# Designing a minibinder against ureidoglycolate lyase

Ureidoglycolate lyase is an enzyme of purine breakdown. The site considered here combines a short helical stretch with neighboring strands and loops, and offers nonpolar patches bordered by charged side chains.

Target sequence: MRTLTLEPLTAEAFAPWGDVVDAPAPGERPQLEASLAAIDGATAPVLAFNNVAPHALPFEATQMERHNRSSQCFIPLDVSRYVLMVALDVGGKPDMTRLRAFVARGDQAVNYHLGAWHHPMRVLDRPGRFAVLMWTTGRKPDDEEWADLTETVLLVG

Starting binder, 81 residues: SLERLAKEEAEVRKRAIAYLANPEFRDVGYQKLPEAMFENHERLESGEISPEESVRRLKKKIEKYEKEVKKAAKKAKKKKR

A model of the two together, with the target as the first chain:
Amino acid sequence: MRTLTLEPLTAEAFAPWGDVVDAPAPGERPQLEASLAAIDGATAPVLAFNNVAPHALPFEATQMERHNRSSQCFIPLDVSRYVLMVALDVGGKPDMTRLRAFVARGDQAVNYHLGAWHHPMRVLDRPGRFAVLMWTTGRKPDDEEWADLTETVLLVG
Amino acid sequence: SLERLAKEEAEVRKRAIAYLANPEFRDVGYQKLPEAMFENHERLESGEISPEESVRRLKKKIEKYEKEVKKAAKKAKKKKR
């Protein structure tokens, strides 16, 4: 079992895996146009509305997922804080030596770039609601790749 | 200034991400650029490099990858003729 300590989410630290959109100041309108991407027949946009039950820290992570044909944008609608765990790729699997874990404020949105290994969304403190934007192929099985971690990761605050 | 450096870094990232739609550049988008960003960020956190150096390194890597992709594309065109 390996331990990861959560660090505050920043755009700079998260850059290998995606974008962070902090709450804009009045008048600011940040955009993710180039970062919202779909390839290889993922032409059907899906806007989902998720309600995620909270977890307590510490918790165990045992698998990760990625989407090779679509970015995946999570927009908090009513969230206290939430947790991200990400890994670089090695040989088509999550790289257990290059993992990072973050705690995000409920006013930060994230967009995973194509192919970014990530853990399913976990929220803290209370149930969290997100809008989630991605593209699908409309075919089954769709663009969802799962990997079991070779070692359980314990996420601590 | 830190604001100018942040703007340059964002532009480099945006340029690299836009190439993901190009199948010849996907290896860069899925592997090489994320690795380079990860390594740069670790060096920034340790104090080994400055923010200016971090942006400079990423810019150079993207230029190198673009040259490699363009060269490979020219070879592929010649083979299809």

All structures and binding effects here are computed, and none has been measured. Every mutation is in the binder, and each mutant is compared with the template, the best design up to that point.

## The central patch and its flanks

Following Ala21Met/Pro34Ala, the complex shows greatly impaired predicted binding. In the template, Ala21 of helix 1 makes no lasting target contact, while Pro34 of helix 2 rests against the target's Pro16. The mutant cannot be placed reliably, so its contacts are unknown. Added bulk at 21 or the loss of proline's rigid ring could be responsible.

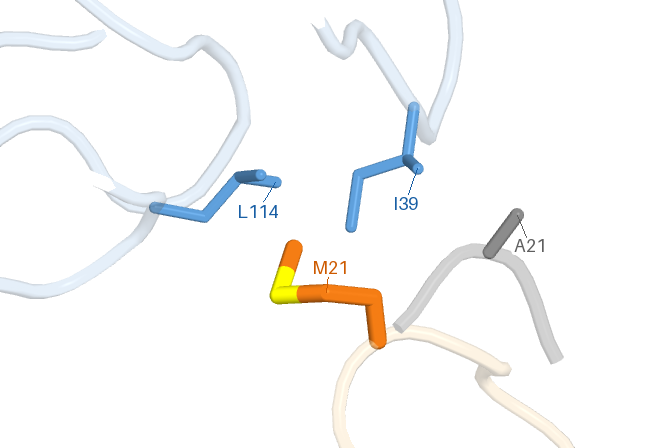
Ala21Met overlaid on the template's pose near target Ile39 and Leu114, with the old side chain gray, the new one orange and target residues blue. These views use one predicted model apiece and draw its polar contacts as dashes; a bond that most other predictions lack is treated as absent in the text.

The Arg26Lys/Phe38Trp variant shows much poorer modelled binding and has no dependable placement. Arg26 lies against target Ile39 and forms a salt bridge with Asp40. Phe38 nestles among target Pro16, Trp17, Leu88, Arg98 and Arg100. Both mutations look conservative, but lysine has a shorter reach, and tryptophan may overfill that space.

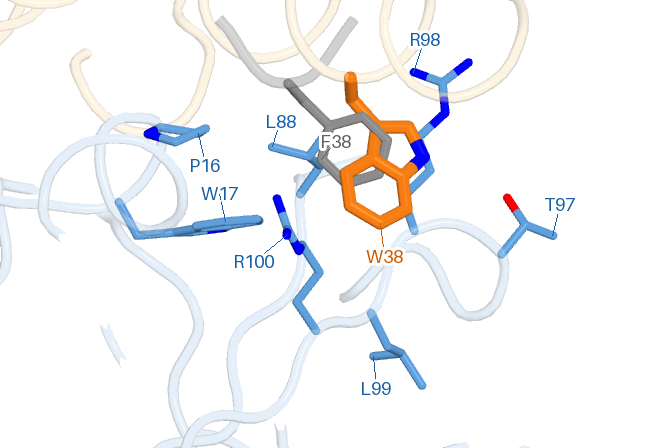
Phe38Trp among target Pro16, Trp17, Leu88, Arg98 and Arg100.

Given Ile17Ser/Pro34Asn, the variant is expected to fall far short of the template. Ile17 normally touches target His113, and Pro34 meets target Pro16. The mutant's position is uncertain, but two polar replacements would plausibly give up nonpolar packing on both helices.

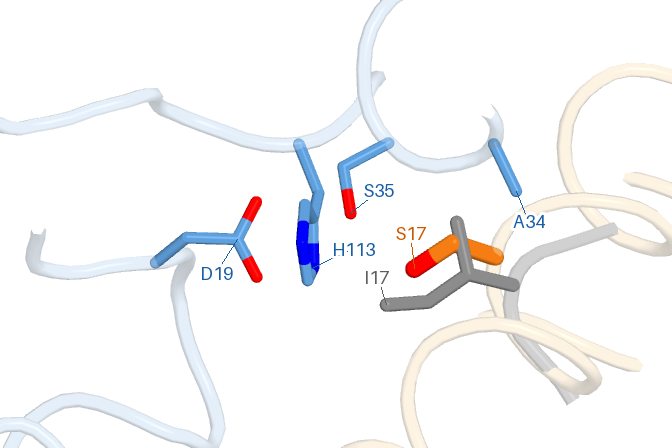
Ile17Ser near target Asp19, Ala34, Ser35 and His113.

With Gln31Gly/Pro34Leu installed, the binder is predicted to be markedly inferior, with no clear binding mode. Glycine cannot make Gln31's hydrogen bond to target Asp89 and may loosen the helix. Leucine keeps position 34 nonpolar but changes its shape. Three replacements of Pro34 have now fared badly, though always alongside another mutation.

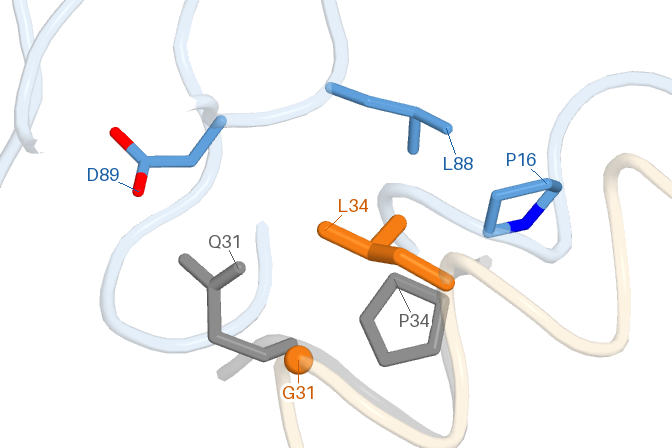
Gln31Gly/Pro34Leu overlaid on the template's pose near target Pro16, Leu88 and Asp89.

Following Met37Ile/Glu39Arg, the binder is computed to bind far more weakly and finds no settled position. Met37 covers target Ala15 and Pro16, which the shorter, branched isoleucine may fit poorly. Glu39 only grazes target Arg98, but an arginine there could repel it.

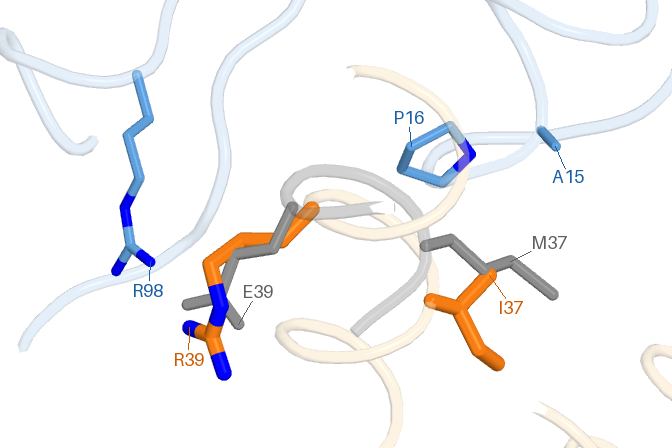
Met37Ile/Glu39Arg overlaid on the template's pose near target Ala15, Pro16 and Arg98.

With Ile17Phe/Phe38Glu, predicted binding weakens sharply, and the complex is poorly defined. Phenylalanine adds bulk where Ile17 meets target His113. Glutamate at 38 might seem suited to the target's Arg98 and Arg100, but it probably cannot replace a ring that also covers Pro16, Trp17 and Leu88.

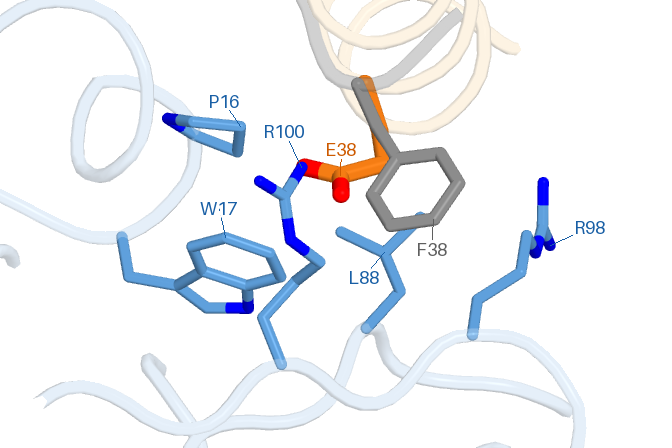
Phe38Glu overlaid on the template's pose among target Pro16, Trp17, Leu88, Arg98 and Arg100.

Following Ile17Glu/Glu35Ala, the modelled complex shows severely impaired binding and no trustworthy geometry. Alanine removes Glu35's salt bridge to target Arg98 and shortens the side chain that touches Leu88. Glutamate puts a charge where Ile17 meets target His113. The small, aromatic and acidic replacements together suggest that position 17 prefers a medium aliphatic group.

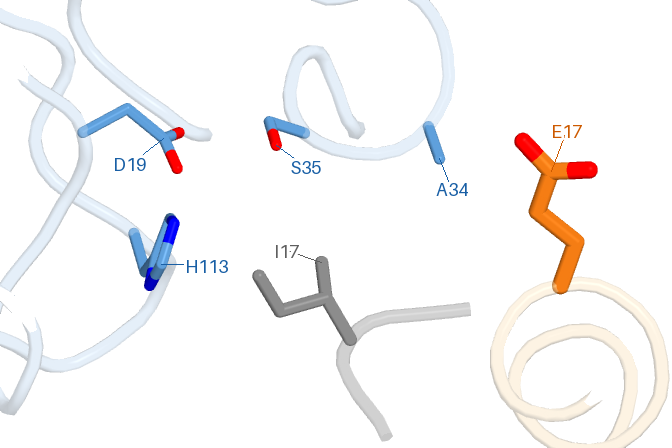
Ile17Glu overlaid on the template's pose near target Asp19, Ala34, Ser35 and His113.

## Around the target's Asp19 and Arg98

The Arg13Asp/Glu39Phe variant shows far poorer predicted binding. Arg13, in helix 1, touches target Ala15, hydrogen-bonds to the Gly18 backbone and pairs with Asp19. The mutant's contacts are unresolved, but aspartate would set like charges together, while phenylalanine removes an acid near target Arg98.

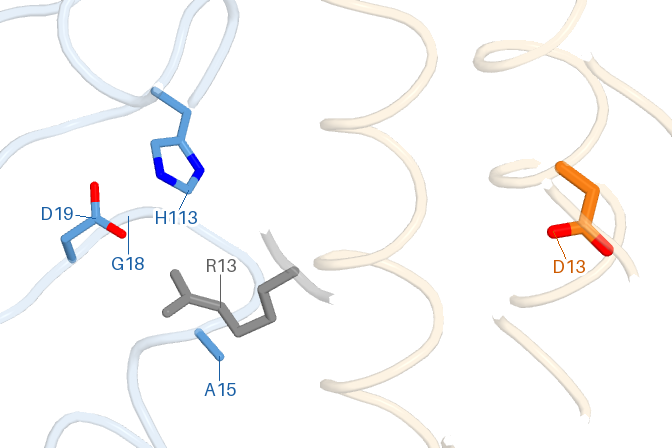
Arg13Asp overlaid on the template's pose near target Ala15, Gly18, Asp19 and His113.

Given Glu35Ala/Phe38Trp, the variant is expected to rank well below the template, with no reliable fit to the site. Both original residues contact target Leu88 and Arg98. Trimming one side chain evidently does not compensate for enlarging its neighbor, perhaps because the salt bridge goes too.

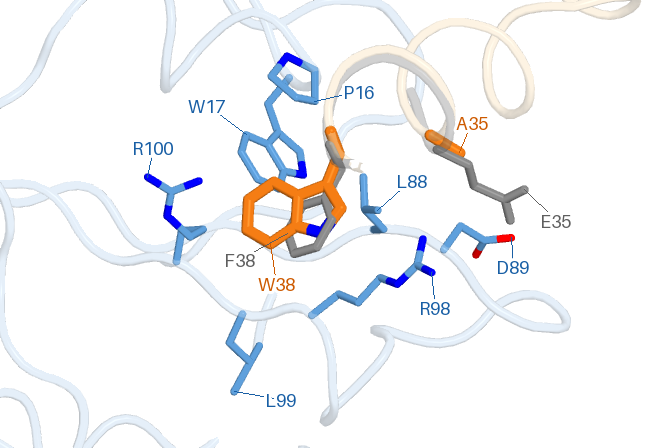
Glu35Ala/Phe38Trp near target Pro16, Trp17, Leu88, Arg98 and Arg100.

With Arg13Glu/Glu39Ser installed, the binder is predicted to be greatly inferior, and its orientation is uncertain. Glutamate is longer than aspartate but would still face target Asp19 with a repelling charge. Serine also gives up Glu39's marginal contact with target Arg98.

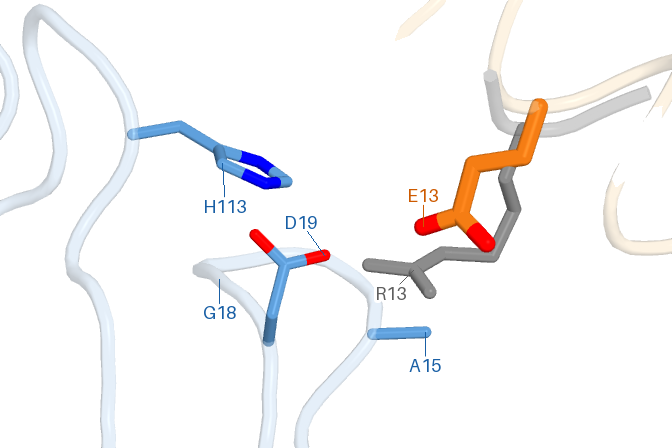
Arg13Glu overlaid on the template's pose near target Ala15, Gly18, Asp19 and His113.

Following Arg13Tyr/Phe38Glu, the binder is computed to bind much more weakly. No convincing complex emerges. Tyrosine cannot form the salt bridge to target Asp19, and glutamate removes the ring beside target Trp17, so each helix probably loses an anchor.

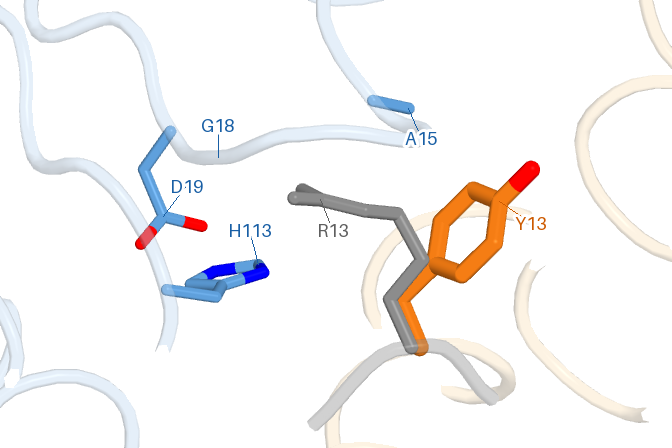
Arg13Tyr overlaid on the template's pose near target Ala15, Gly18, Asp19 and His113.

With Arg13His/Arg26Met, predicted binding drops steeply, leaving the arrangement undetermined. The two arginines pair with target Asp19 and Asp40, respectively. Histidine is short and mostly neutral, and methionine is uncharged, so both salt bridges are likely lost.

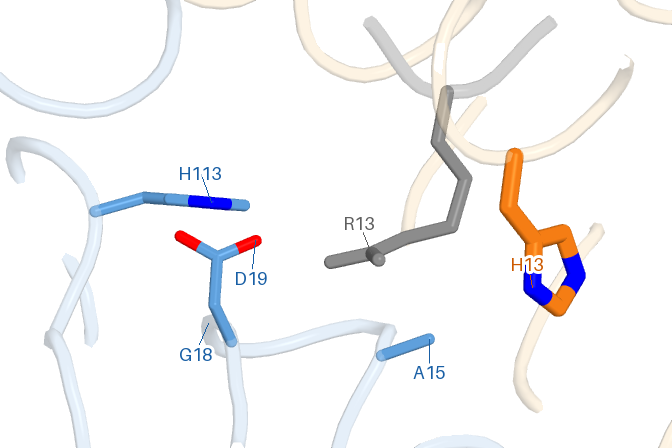
Arg13His near target Ala15, Gly18, Asp19 and His113.

## The Asp89 edge and the Leu114 loop

Following Gln31Lys/Ser50Thr, the complex shows greatly improved predicted binding, and this mutant becomes the template. Gln31's hydrogen bond to target Asp89 disappears, and Lys31 merely brushes Asp89 and Gly91. Loop position 50 makes no persistent target contact before or after. The gains lie elsewhere: Arg13 now touches target His113 and forms a backbone hydrogen bond with it, and Ile17 reaches target Ala37. A positive charge near Asp89 may help, but the local contacts do not explain so large an effect.

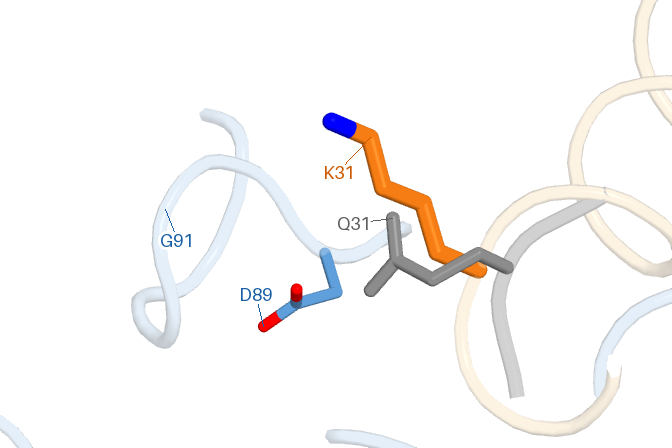
Gln31Lys near target Asp89 and Gly91.

The Arg13Tyr/Tyr30Arg variant shows much poorer modelled binding and cannot be positioned with any certainty. In the new template, Arg13 engages target Ala15, Gly18, Asp19 and His113. Tyr30 hydrogen-bonds to the target's Asn68 backbone and lies against Leu114 and Gly115. The swap preserves overall composition but probably puts each side chain where its chemistry fits poorly.

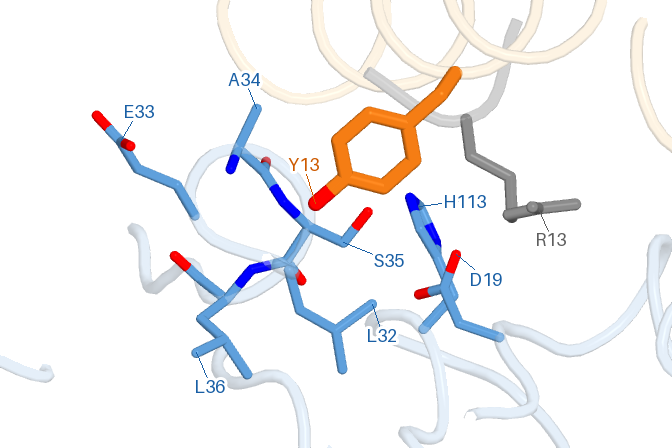
Arg13Tyr overlaid on the template's pose near target Asp19, Ala34 and His113.

## Helix 2 along the target's arginines

Given His41Tyr/Glu45Lys, the variant is expected to surpass the template, and it takes over that role. Tyr41 keeps histidine's contacts with target Glu12 and Ala13 and also reaches Arg100. Glu45 had paired with target Arg100 while sitting close to the like-charged Glu7, whereas Lys45 makes no sustained contact. The binder's Glu42 now pairs with Arg100, and Glu35 settles against target Arg98 as Glu39 loses a salt bridge to it. Broader aromatic packing and relief of repulsion may both contribute.

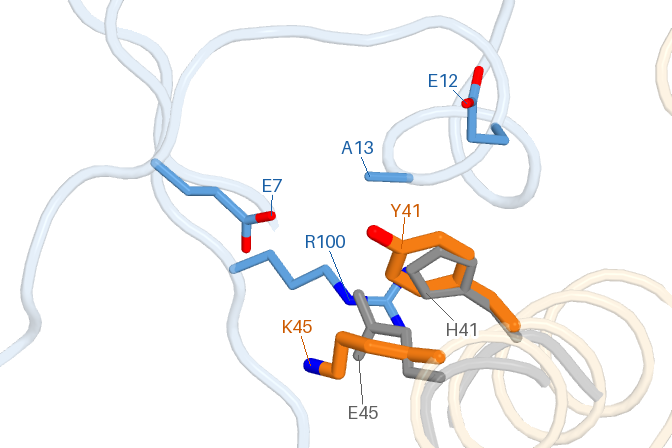
His41Tyr/Glu45Lys near target Glu7, Glu12, Ala13 and Arg100.

With Lys31Gln/Val55Ile installed, the binder is predicted to be far inferior. Gln31 regains its hydrogen bond to target Asp89 and Glu39 its salt bridge to Arg98, while position 55, in helix 3, stays clear of the target. However, the binder's Glu9 leaves target Ala15 and approaches the like-charged Glu12, and Arg13 loses its hold on Ala15 and Gly18. These changes along helix 1 may outweigh the restored bonds.

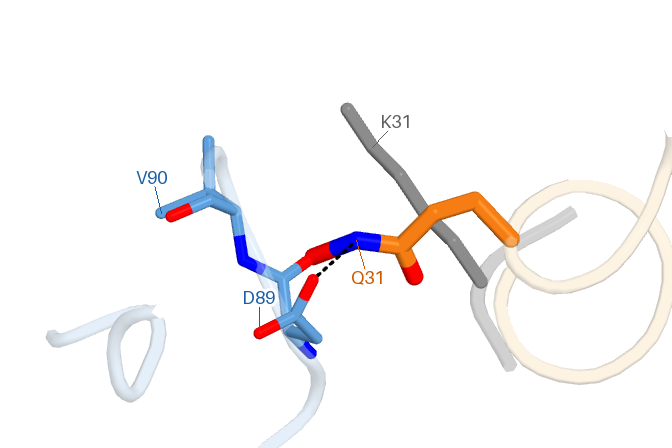
Lys31Gln near target Asp89 and Val90.

Following Lys31Gln/Glu39Asp, the binder is computed to bind more weakly. Gln31 makes no regular target contact this time, and Asp39 forms a salt bridge with target Arg98 that the template lacks. The binder shifts: Glu9 again moves from target Ala15 toward Glu12, and Arg13 touches Ala11 while losing Ala15 and Gly18. Both reversions to glutamine thus accompany a similar disturbance of helix 1, which argues for Lys31, although neither tests it alone.

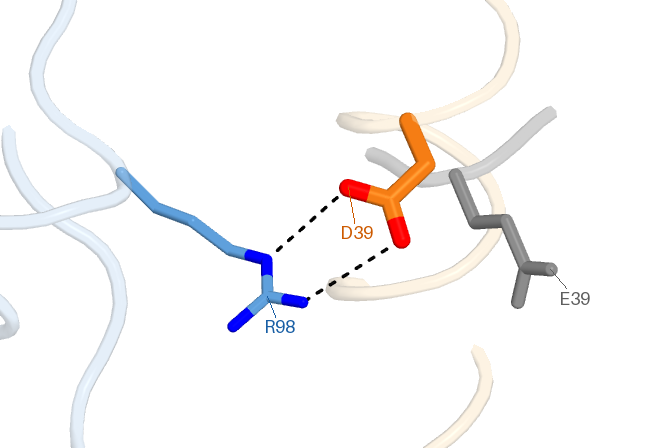
Glu39Asp beside target Arg98.

## What this target wants from a binder

The best design carries Gln31Lys/Ser50Thr/His41Tyr/Glu45Lys. It is predicted to bind far better than the starting binder, with a well-defined modelled interface.

Final sequence: SLERLAKEEAEVRKRAIAYLANPEFRDVGYKKLPEAMFENYERLKSGEITPEESVRRLKKKIEKYEKEVKKAAKKAKKKKR

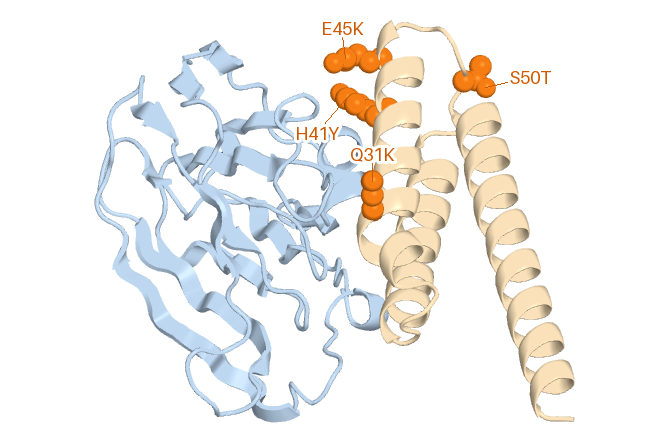
The final complex, with the target pale blue, the binder pale orange and side chains that differ from the start as orange spheres.

Because the mutations come in pairs, preferences at single positions remain inferences. The predictions favor a nonpolar center, with Phe38 against target Pro16, Trp17 and Leu88, and Met37 over Ala15 and Pro16. Aromatic Tyr30 and Tyr41 flank it, while aliphatic Ile17 and Leu20 meet target Ala37 and Leu114.

Around that center, they favor complementary charges: Arg13 and Arg26 for the target's Asp19 and Asp40, and Glu35 and Glu42 for its Arg98 and Arg100. Lysine at 31, near target Asp89, is also preferred despite its slight direct contact.

They disfavor replacing Arg13 or Pro34, enlarging or charging position 38, and placing binder acids beside target acids. They also warn against judging a mutation by one new hydrogen bond or salt bridge, since such a gain can accompany weaker predicted binding when contacts elsewhere slip.